# Antibody swaps against a DUF3108 protein

The target is a DUF3108 domain-containing protein from Flavobacteriaceae.

Target sequence: MKLITTFLFLIFSAALYSQLDQLDGEYYLEMGNKETKLIEYTLTLHKNGTFYFHSYEHQIKGIPSKIHTYGKGRWSLKDKVVSFFTNKGQDFDERYTLDFYKTKARFITKHPRDKSGRIIKTRLKFFESEIFWIKGIELFKK

Starting antibody Fv, numbered sequentially along each chain: VH: QVQLVQSGAEVKKPGASVKVSCKAFGYTFTHYNMHWVRQAPGQGLEWVGWISLYEDKANYAQKFQGRVTMTRDTSISTAYMELSRLRSDDTAVYYCARAFGNLSLLDIWGQGTMVTVSS VL: DIQMTQSPSSVSASVGDRVTIACRASESVDNFLNWYQQRPGKAPQLLIYAANLLFSGVPSRFSGSGSGTDFTLTINSLQPEDFATYYCQQTFKLPYTFGGGTKLEIK

A model of the two together, with the target as the first chain:
């Protein structure tokens, strides 16, 4: 009885760790092209619970033609929902102006036990944020 | 409360100039760009141009190049559009609209300023 | 300049109907396509950006689709407050041109 319970607990723990190993990394979205208008979003999730976000826009013949916007802070995972947190004393300066407070994204990935031929790209889909333009955006893991 | 409040209606004769103001409330003025869009009576929307409020530099649609000037005064959070050598077909409502620079989304609009050009 | 053509120019519909409005660009604008609603006597309001993303506070009965040159705004279960004129705008290439508008009249 105890050996079976311990074995099931170890299997469950291994599955949880596998899902966590898929979460951290760099997530990306590109829109447009270099010749006219390009927008690039990059989100990096570190295992230590920090994140960095970079938005780059290049508008040919625009003034300014190139715009960089940044955010940083901490993240956490619960039930496939990534929540983002910021600290006003630490996470903001003249460069880091985006406030990810109350930002949430769903972590979507192929389950480790899914042996089907389905293609499920690992990604983060934002569904809540006070940054109005990030809602509905999907960033794909590199 | 985020809003844009524009100056009042103007009646001008052909050949004159008009300067429309747009005062911003409730947000950091220079963190956004300001677009100007006009609408002739019974007609659609026409993009006039935009100004980078931080850089104080403007982009104009070719149709208005040479007749329009967009400026701002950051001390009073106010953007301006001046249109010179007015003609009767410049009769329109002129809107200012805030844009987030990355996406050029016009998320907050002023109430509009009617400019009537008649002889 | 990129020409934006909307169709139809006007449409009459009843409360509860599904309405579809088309917007065509003279050259590809990728997904840089916004939709605005303008109620009579009011300034325009942003509805949809990036072709298919709903702006904050916009009811889920509104949806956008398309990419490249052909775009569609759909209103499901039309409500009385949806009486307005709808404009598309491309923000891919300067100048950021608008479509001619589609007037929606509620019966």
């Amino acid at each position: 009885m105890k050996l079976i319970t311990t074995f099931l607990f170890l299997i469950f723990s291994a599955a949880l760790y596998s899902q966590l190993d898929q979460l951290d990394g760099e997530y990306y979205l590109e829109m447009g092209n270099k010749e006219t208008k390009l927008i690039e979003y990059t989100l990096t999730l570190h295992k230590n619970g920090t994140f960095y976000f970079h938005s780059y826009e290049h508008q040919i013949k625009g003034i300014p033609s190139k715009i960089h916007t940044y955010g940083k802070g901490r993240w956490s995972l619960k039930d496939k929902v990534v929540s983002f947190f910021t600290n006003k004393g630490q996470d903001f300066d003249e460069r880091y102006t985006l406030d990810f407070y109350k930002t949430k994204a769903r972590f979507i990935t192929k389950h480790p036990r899914d042996k089907s031929g389905r293609i499920i790209k690992t990604r983060l889909k934002f569904f809540e944020s006070e940054i109005f333009w990030i809602k509905g955006i999907e960033l794909f893991k590199k | 409360q985020v809003q844009l409040v524009q100056s009042g209606a103007e009646v001008k004769k052909p050949g004159a100039s008009v300067k429309v103001s747009c005062k911003a409330f409730g947000y950091t003025f220079t963190h956004y760009n300001m677009h100007w869009v006009r609408q002739a009576p019974g007609q659609g929307l026409e993009w006039v141009g935009w100004i980078s409020l931080y850089e104080d530099k403007a982009n104009y649609a070719q149709k208005f190049q040479g007749r329009v000037t967009m400026t701002r005064d950051t001390s009073i959070s106010t953007a301006y559009m001046e249109l010179s050598r007015l003609r009767s077909d410049d009769t329109a409502v002129y809107y200012c609209a805030r844009a987030f620079g990355n996406l050029s989304l016009l998320d907050i609009w002023g109430q509009g300023t009617m400019v009537t050009v008649s002889s | 300049d990129i020409q934006m053509t909307q169709s139809p120019s006007s449409v009459s519909a009843s409360v509860g109907d599904r309405v579809t409005i088309a917007c065509r660009a003279s050259e590809s604008v990728d997904n840089f396509l916004n939709w605005y609603q303008q109620r009579p006597g009011k300034a325009p309001q942003l509805l949809i950006y990036a072709a298919n993303l709903l702006f904050s506070g916009v009811p889920s009965r509104f949806s956008g689709s398309g990419s490249g040159t052909d775009f569609t705004l759909t209103i499901n279960s039309l409500q009385p407050e949806d009486f307005a004129t709808y404009y598309c705008q491309q923000t891919f290439k300067l100048p950021y041109t608008f479509g001619g508008g589609t007037k929606l009249e509620i019966k």

Every structure and outcome here is a computed prediction, unchecked by experiment.

## Heavy-chain Asn59 to Met, light-chain Leu94 to Asn

Heavy-chain Asn59 rests against target Ile63, and light-chain Leu94 against target Gln59. How does swapping them to Met and Asn, respectively, change predicted binding?

Prediction: It erodes binding. Met59 still meets Ile63, but Asn94 hardly reaches Gln59, and light-chain Tyr96 stops packing there too. Looser packing around Gln59 may be the cost. The starting design remains the current lead.

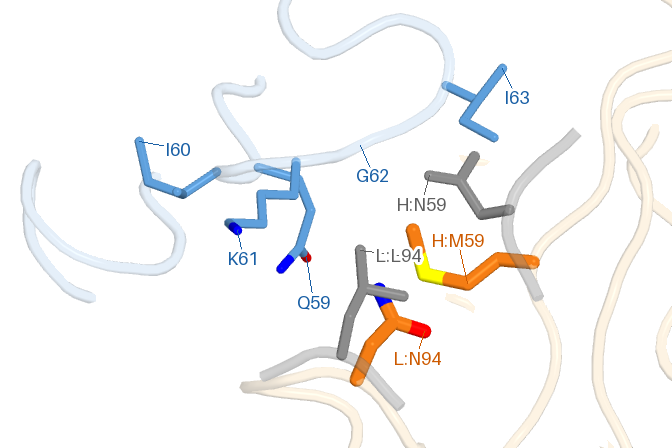
Heavy-chain Asn59 to Met and light-chain Leu94 to Asn, with old side chains gray, new ones orange, and target Gln59 through Ile63 blue. Dashes in these pictures mark polar contacts in a single prediction; only those that persist from model to model count as bonds in the text.

## Heavy-chain Ser104 to Asp, light-chain Phe55 to Arg

Heavy-chain Ser104 grazes target Lys37, while light-chain Phe55 lies against target Phe132. What would you expect from Asp and Arg in their places?

Prediction: Weaker binding, likely. Asp104 forms a salt bridge with Lys37 but sits near target Glu57, whose like charge may cancel the benefit. Arg55 keeps little contact with Phe132, so either swap could contribute.

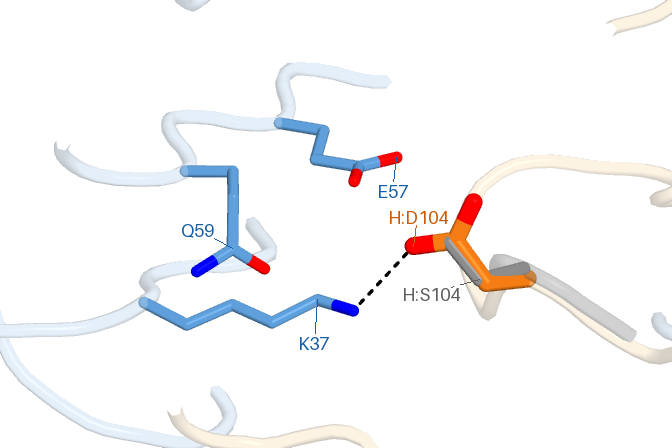
Heavy-chain Ser104 to Asp, with target Lys37, Glu57 and Gln59.

## Heavy-chain Ser104 to Phe

Take the same serine, at the edge of target Lys37. Does a swap to Phe alone weaken or strengthen the modelled grip?

Prediction: It weakens it. The ring gains contact with target Glu57, but covering a charged group with a hydrophobic one probably costs more than the packing repays.

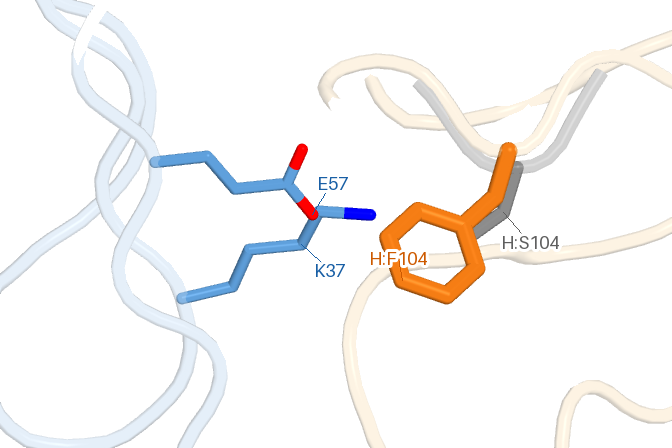
Heavy-chain Ser104 to Phe, with target Lys37 and Glu57.

## Heavy-chain Ser104 to Gln, light-chain Tyr49 to Asp

Light-chain Tyr49, a framework residue, hydrogen-bonds to the target backbone at Phe132 and Lys135 and leans on Trp133. How does Asp here, with Gln replacing heavy-chain Ser104 beside target Lys37, change predicted binding?

Prediction: It erodes binding. Neither new side chain does more than brush the target. Asp probably suits the aromatic patch poorly, though Gln104 may also hurt, since every mutant enlarging Ser104 fares worse.

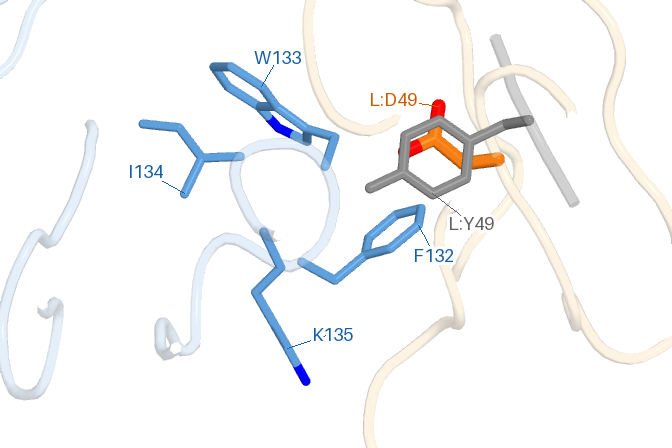
Light-chain Tyr49 to Asp, with target Phe132 through Lys135.

## Heavy-chain Asn102 to Ile, light-chain Phe32 to Val

Heavy-chain Asn102 hydrogen-bonds to target Ser55 and, through its backbone, Glu57. Light-chain Phe32 covers target Met31, Gly32, Lys37 and Ile39. What would you expect from Ile102 with Val32?

Prediction: Far weaker binding, likely. The antibody cannot be placed reliably on the target, so its contacts are unknown. Val may be too small to replace the ring, and Ile lacks Asn's polar group.

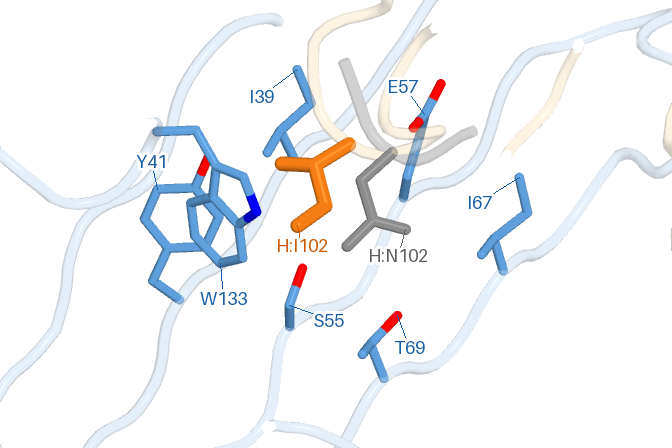
Heavy-chain Asn102 to Ile, with target Ser55, Glu57 and Trp133.

## Light-chain Asn31 to Trp and Tyr49 to Leu

Light-chain Asn31 skims target Met31, while Tyr49 holds target Trp133 and the nearby backbone. Does Trp31 with Leu49 weaken or strengthen the modelled grip?

Prediction: Neither, the grip is essentially unchanged. Trp31 stays peripheral. Leu49 gives up the hydrogen bonds but packs against target Phe132 and Trp133, suggesting that hydrophobic cover may suffice. New contacts along target Lys61 to Ile63 could also compensate. Neither swap is kept.

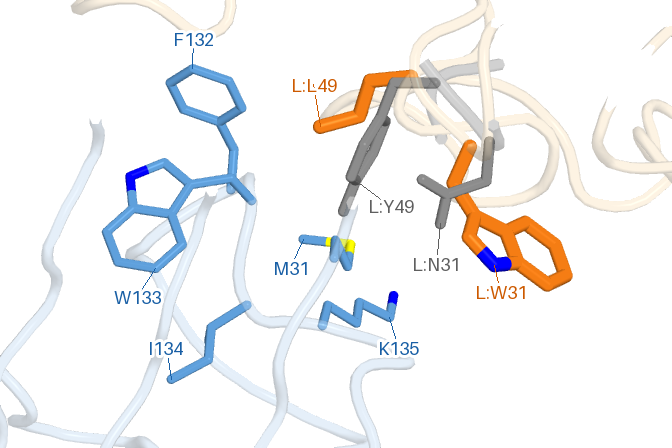
Light-chain Asn31 to Trp and Tyr49 to Leu, with target Met31, Phe132 and Trp133.

## Heavy-chain Ser52 to Tyr

Heavy-chain Ser52, in CDR-H2, only just reaches target Pro64. How does a swap to Tyr change predicted binding?

Prediction: It boosts binding. Tyr52 lies against target Pro64 and Ile67, and heavy-chain Lys57 now meets Pro64 too. The ring probably covers hydrophobic surface that serine leaves open, outweighing a lost hydrogen bond from light-chain Asp30. This mutant becomes the current lead.

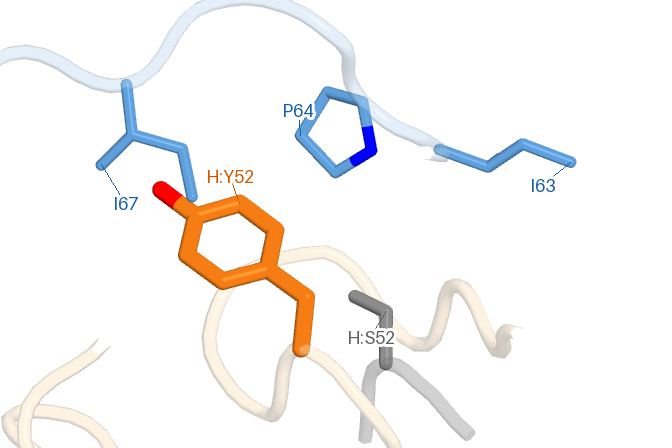
Heavy-chain Ser52 to Tyr, with target Ile63, Pro64 and Ile67.

## Heavy-chain Gly101 to Tyr, light-chain Phe92 to Glu

Heavy-chain Gly101 has no lasting target contact. Light-chain Phe92 covers target Thr36 and Lys37, and its backbone bonds to Gln59. What would you expect from Tyr101 with Glu92?

Prediction: Weaker binding, likely. Tyr101 reaches target Ile67, and Glu92 hydrogen-bonds to target Asn33 and Thr36. However, Lys37 loses the ring along with hydrogen bonds to heavy-chain Asn102 and light-chain Tyr96, which may outweigh those gains.

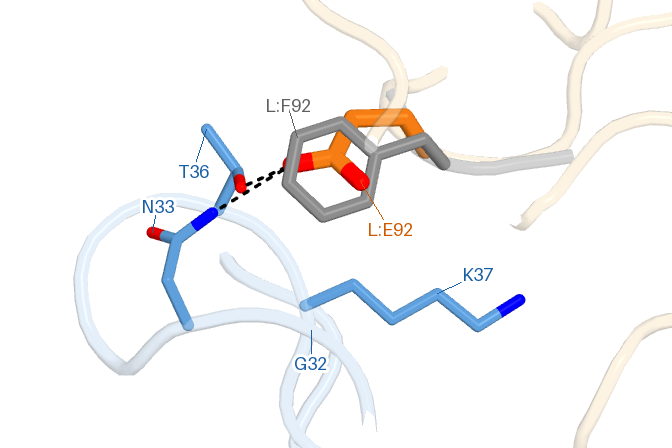
Light-chain Phe92 to Glu, with target Asn33, Thr36 and Lys37.

## Heavy-chain Tyr54 to Lys, light-chain Leu53 to Arg

Heavy-chain Tyr54 brushes target Glu94, and light-chain Leu53 sits on target Gly136 and Ile137. Does Lys54 with Arg53 weaken or strengthen the modelled grip?

Prediction: It strengthens it. Lys54 only grazes Glu94, Arg53 keeps Ile137, and heavy-chain Leu105 and light-chain Tyr49 gain packing on target Phe132, while some other contacts go. Attraction between Lys54 and Glu94 may help, but the contacts give no clear explanation. Both swaps join the current lead.

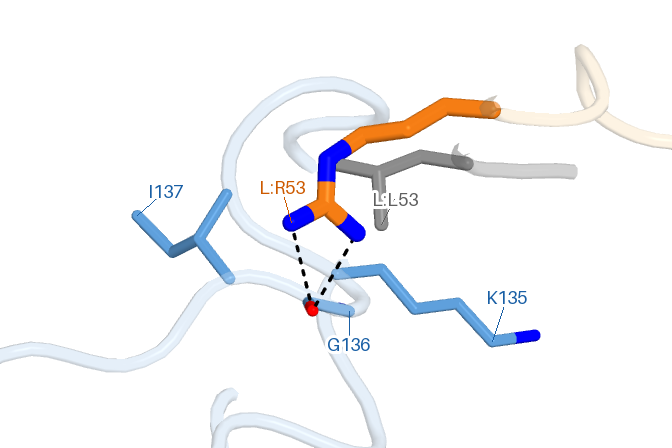
Light-chain Leu53 to Arg, with target Lys135, Gly136 and Ile137.

## Heavy-chain Tyr52 to Arg and Leu103 to Tyr

Heavy-chain Tyr52 covers target Pro64 and Ile67, while Leu103 meets target Ile39 and Trp133. How do Arg52 and Tyr103 change predicted binding?

Prediction: They erode it severely. Arg52 retains both partners, but Tyr103 lies against target Met31 instead, and neighbouring CDR-H3 contacts slip. A charge on hydrophobic surface, extra bulk in the loop, or both may be responsible.

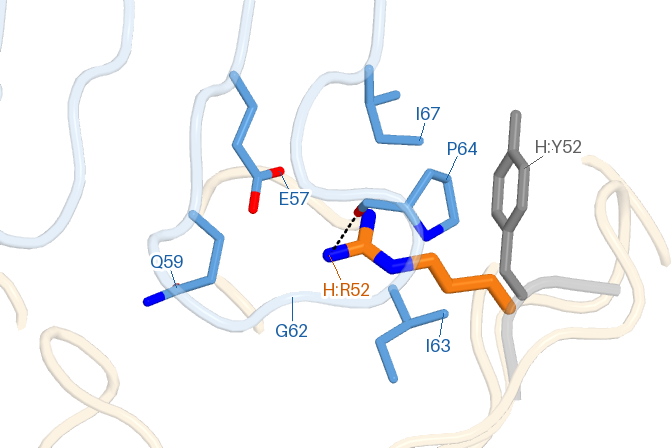
Heavy-chain Tyr52 to Arg, with target Glu57, Pro64 and Ile67.

## Heavy-chain Leu103 to His

What would you expect if heavy-chain Leu103 alone, lying against target Ile39 and Trp133, became His?

Prediction: Roughly unchanged binding. His103 merely skirts target Lys37 and Glu57, so the leucine's packing appears dispensable. The current lead keeps Leu.

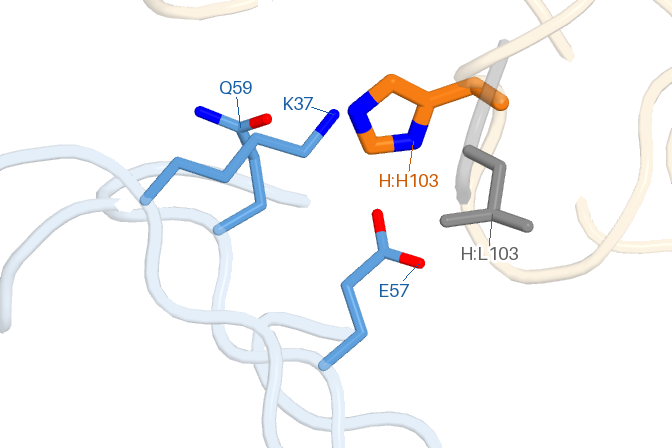
Heavy-chain Leu103 to His, with the old binder laid onto the new pose near target Lys37, Glu57 and Gln59.

## Light-chain Thr91 to Ser

Light-chain Thr91, in CDR-L3, hydrogen-bonds through its backbone to target Lys37. Does Ser weaken or strengthen the modelled grip?

Prediction: Neither, to any real degree. The bond survives, presumably because it does not need threonine's methyl group. Thr stays.

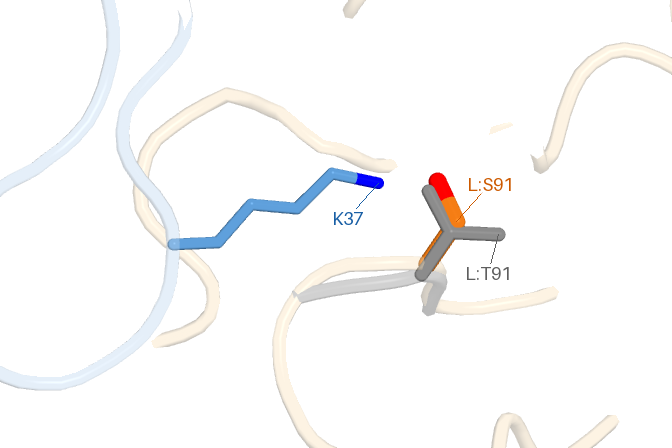
Light-chain Thr91 to Ser, with target Lys37.

## Heavy-chain Lys57 to Ala

Heavy-chain Lys57 runs alongside target Ile63 and Pro64. How does trimming it to Ala change predicted binding?

Prediction: It leaves binding about as is. Ala57 keeps Ile63, and heavy-chain Asn59 picks up target Gly62. Neither lysine's length nor its charge seems essential, but the swap is not carried forward.

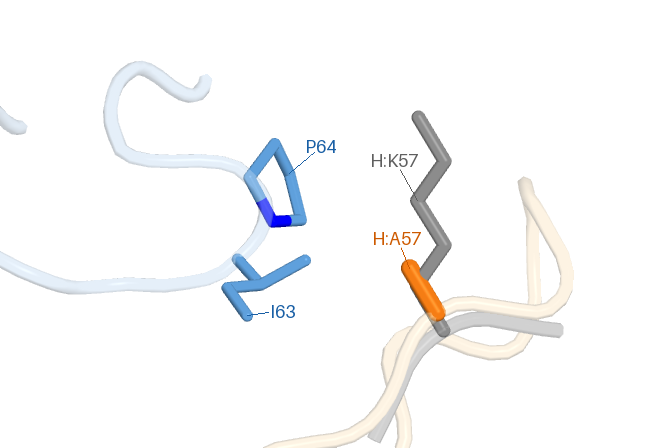
Heavy-chain Lys57 to Ala, with target Ile63 and Pro64.

## Light-chain Phe55 to Ala

Light-chain Phe55 rests on target Phe132. What would you expect from Ala here?

Prediction: Roughly unchanged binding. Ala55 makes no consistent contact, but other residues around Phe132 probably suffice. This hints that the earlier Arg55 mutant suffers from its added charges more than from losing the ring. Phe stays.

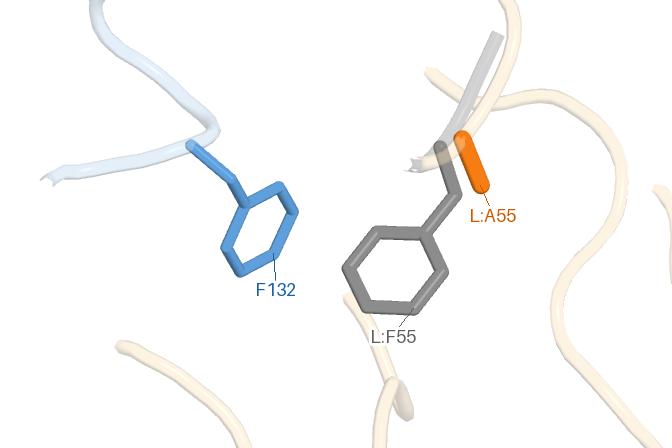
Light-chain Phe55 to Ala, with target Phe132.

## Heavy-chain Phe100 to Pro and Leu105 to Val

In CDR-H3, heavy-chain Phe100 touches target Thr69, Leu98 and Trp133, and Leu105 touches target Phe132. Does Pro100 with Val105 weaken or strengthen the modelled grip?

Prediction: It strengthens it. Both meet Phe132, and Pro100 also meets Trp133. Heavy-chain Asn102 leaves target Glu57 and settles against Ser55, Thr69 and Trp133. The smaller pair may seat the loop better, though neither can be credited alone. Both join the current lead.

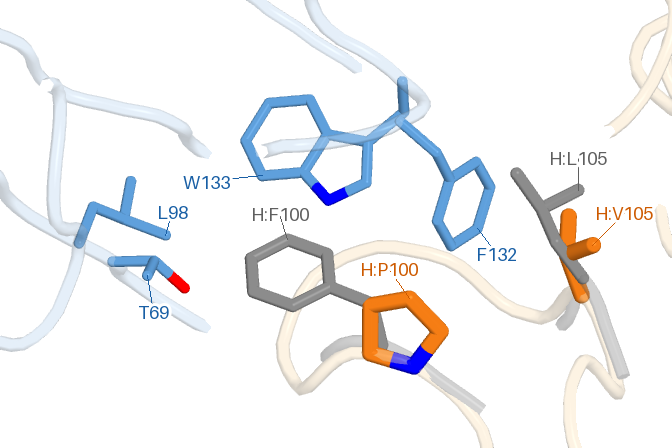
Heavy-chain Phe100 to Pro and Leu105 to Val, with target Thr69, Leu98, Phe132 and Trp133.

## Heavy-chain His31 to Asn, light-chain Lys93 to Thr

Heavy-chain His31 touches target Thr97, and light-chain Lys93 touches target Thr36. How do Asn31 and Thr93 change predicted binding?

Prediction: They leave it much as is. Asn31 keeps its partner, Thr93 makes only glancing contact, and hydrogen bonds elsewhere to target Glu94 and Lys37 disappear. The contacts do not explain why this costs so little. Neither swap is kept.

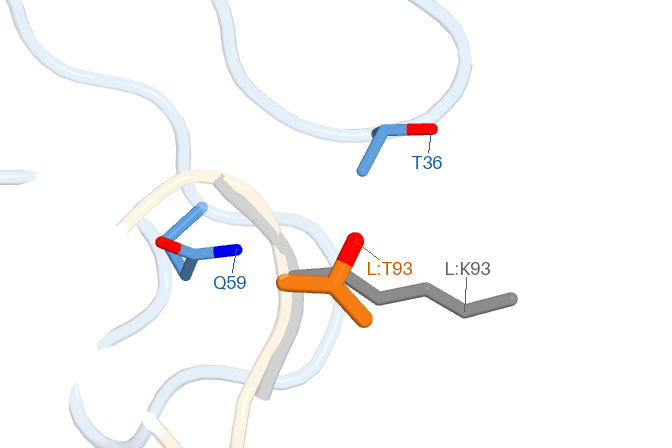
Light-chain Lys93 to Thr, with target Thr36 and Gln59.

## Heavy-chain Ala58 to Pro and Asn102 to Pro

Heavy-chain Ala58 grazes target Ile63, while Asn102 bonds to target Ser55 and nestles against Thr69 and Trp133. What would you expect from Pro at both positions?

Prediction: Roughly unchanged binding. Pro58 stays marginal, and Pro102 packs against target Ile39, Tyr41 and Trp133, perhaps offsetting the lost hydrogen bond. That bond alone therefore seems unlikely to explain the large drop with Ile102 and light-chain Val32. The current lead stands.

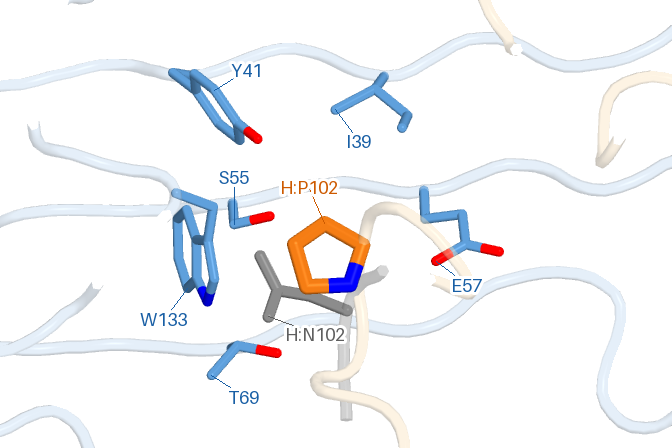
Heavy-chain Asn102 to Pro, with target Ile39, Tyr41, Ser55 and Trp133.

## What does this target want from a binder?

The best design carries heavy-chain Ser52 to Tyr, Tyr54 to Lys, Phe100 to Pro and Leu105 to Val, plus light-chain Leu53 to Arg. It is predicted to bind far better than the start, with a confidently modelled interface.

Final sequence: VH: QVQLVQSGAEVKKPGASVKVSCKAFGYTFTHYNMHWVRQAPGQGLEWVGWIYLKEDKANYAQKFQGRVTMTRDTSISTAYMELSRLRSDDTAVYYCARAPGNLSVLDIWGQGTMVTVSS VL: DIQMTQSPSSVSASVGDRVTIACRASESVDNFLNWYQQRPGKAPQLLIYAANRLFSGVPSRFSGSGSGTDFTLTINSLQPEDFATYYCQQTFKLPYTFGGGTKLEIK

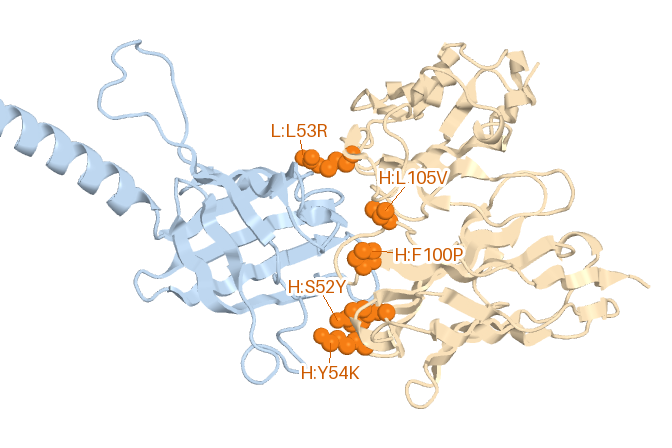
The final complex, with the target pale blue, the binder pale orange, and side chains that differ from the start as orange spheres.

The predictions favor hydrophobic cover on target Phe132 and Trp133, supplied by compact heavy-chain Pro100 and Val105 together with light-chain Tyr49, where Leu also appears acceptable. They favor an aromatic ring at heavy-chain 52 against target Pro64 and Ile67, the only gain traced to a single swap. Heavy-chain Lys54 and light-chain Arg53 are favored as a pair.

Around target Lys37 and Gln59, they favor keeping light-chain Phe32, Phe92 and Leu94, although that evidence comes from paired swaps. Light-chain Tyr96 and the backbone of Thr91 supply hydrogen bonds there. Heavy-chain 102 accepts polar Asn or compact Pro, while heavy-chain 57 and light-chain 55 tolerate Ala.

The predictions argue against enlarging heavy-chain Ser104. More tentatively, they discourage Tyr at heavy-chain 101 or 103, and charged replacements for the rings at heavy-chain 52 and light-chain 49 and 92.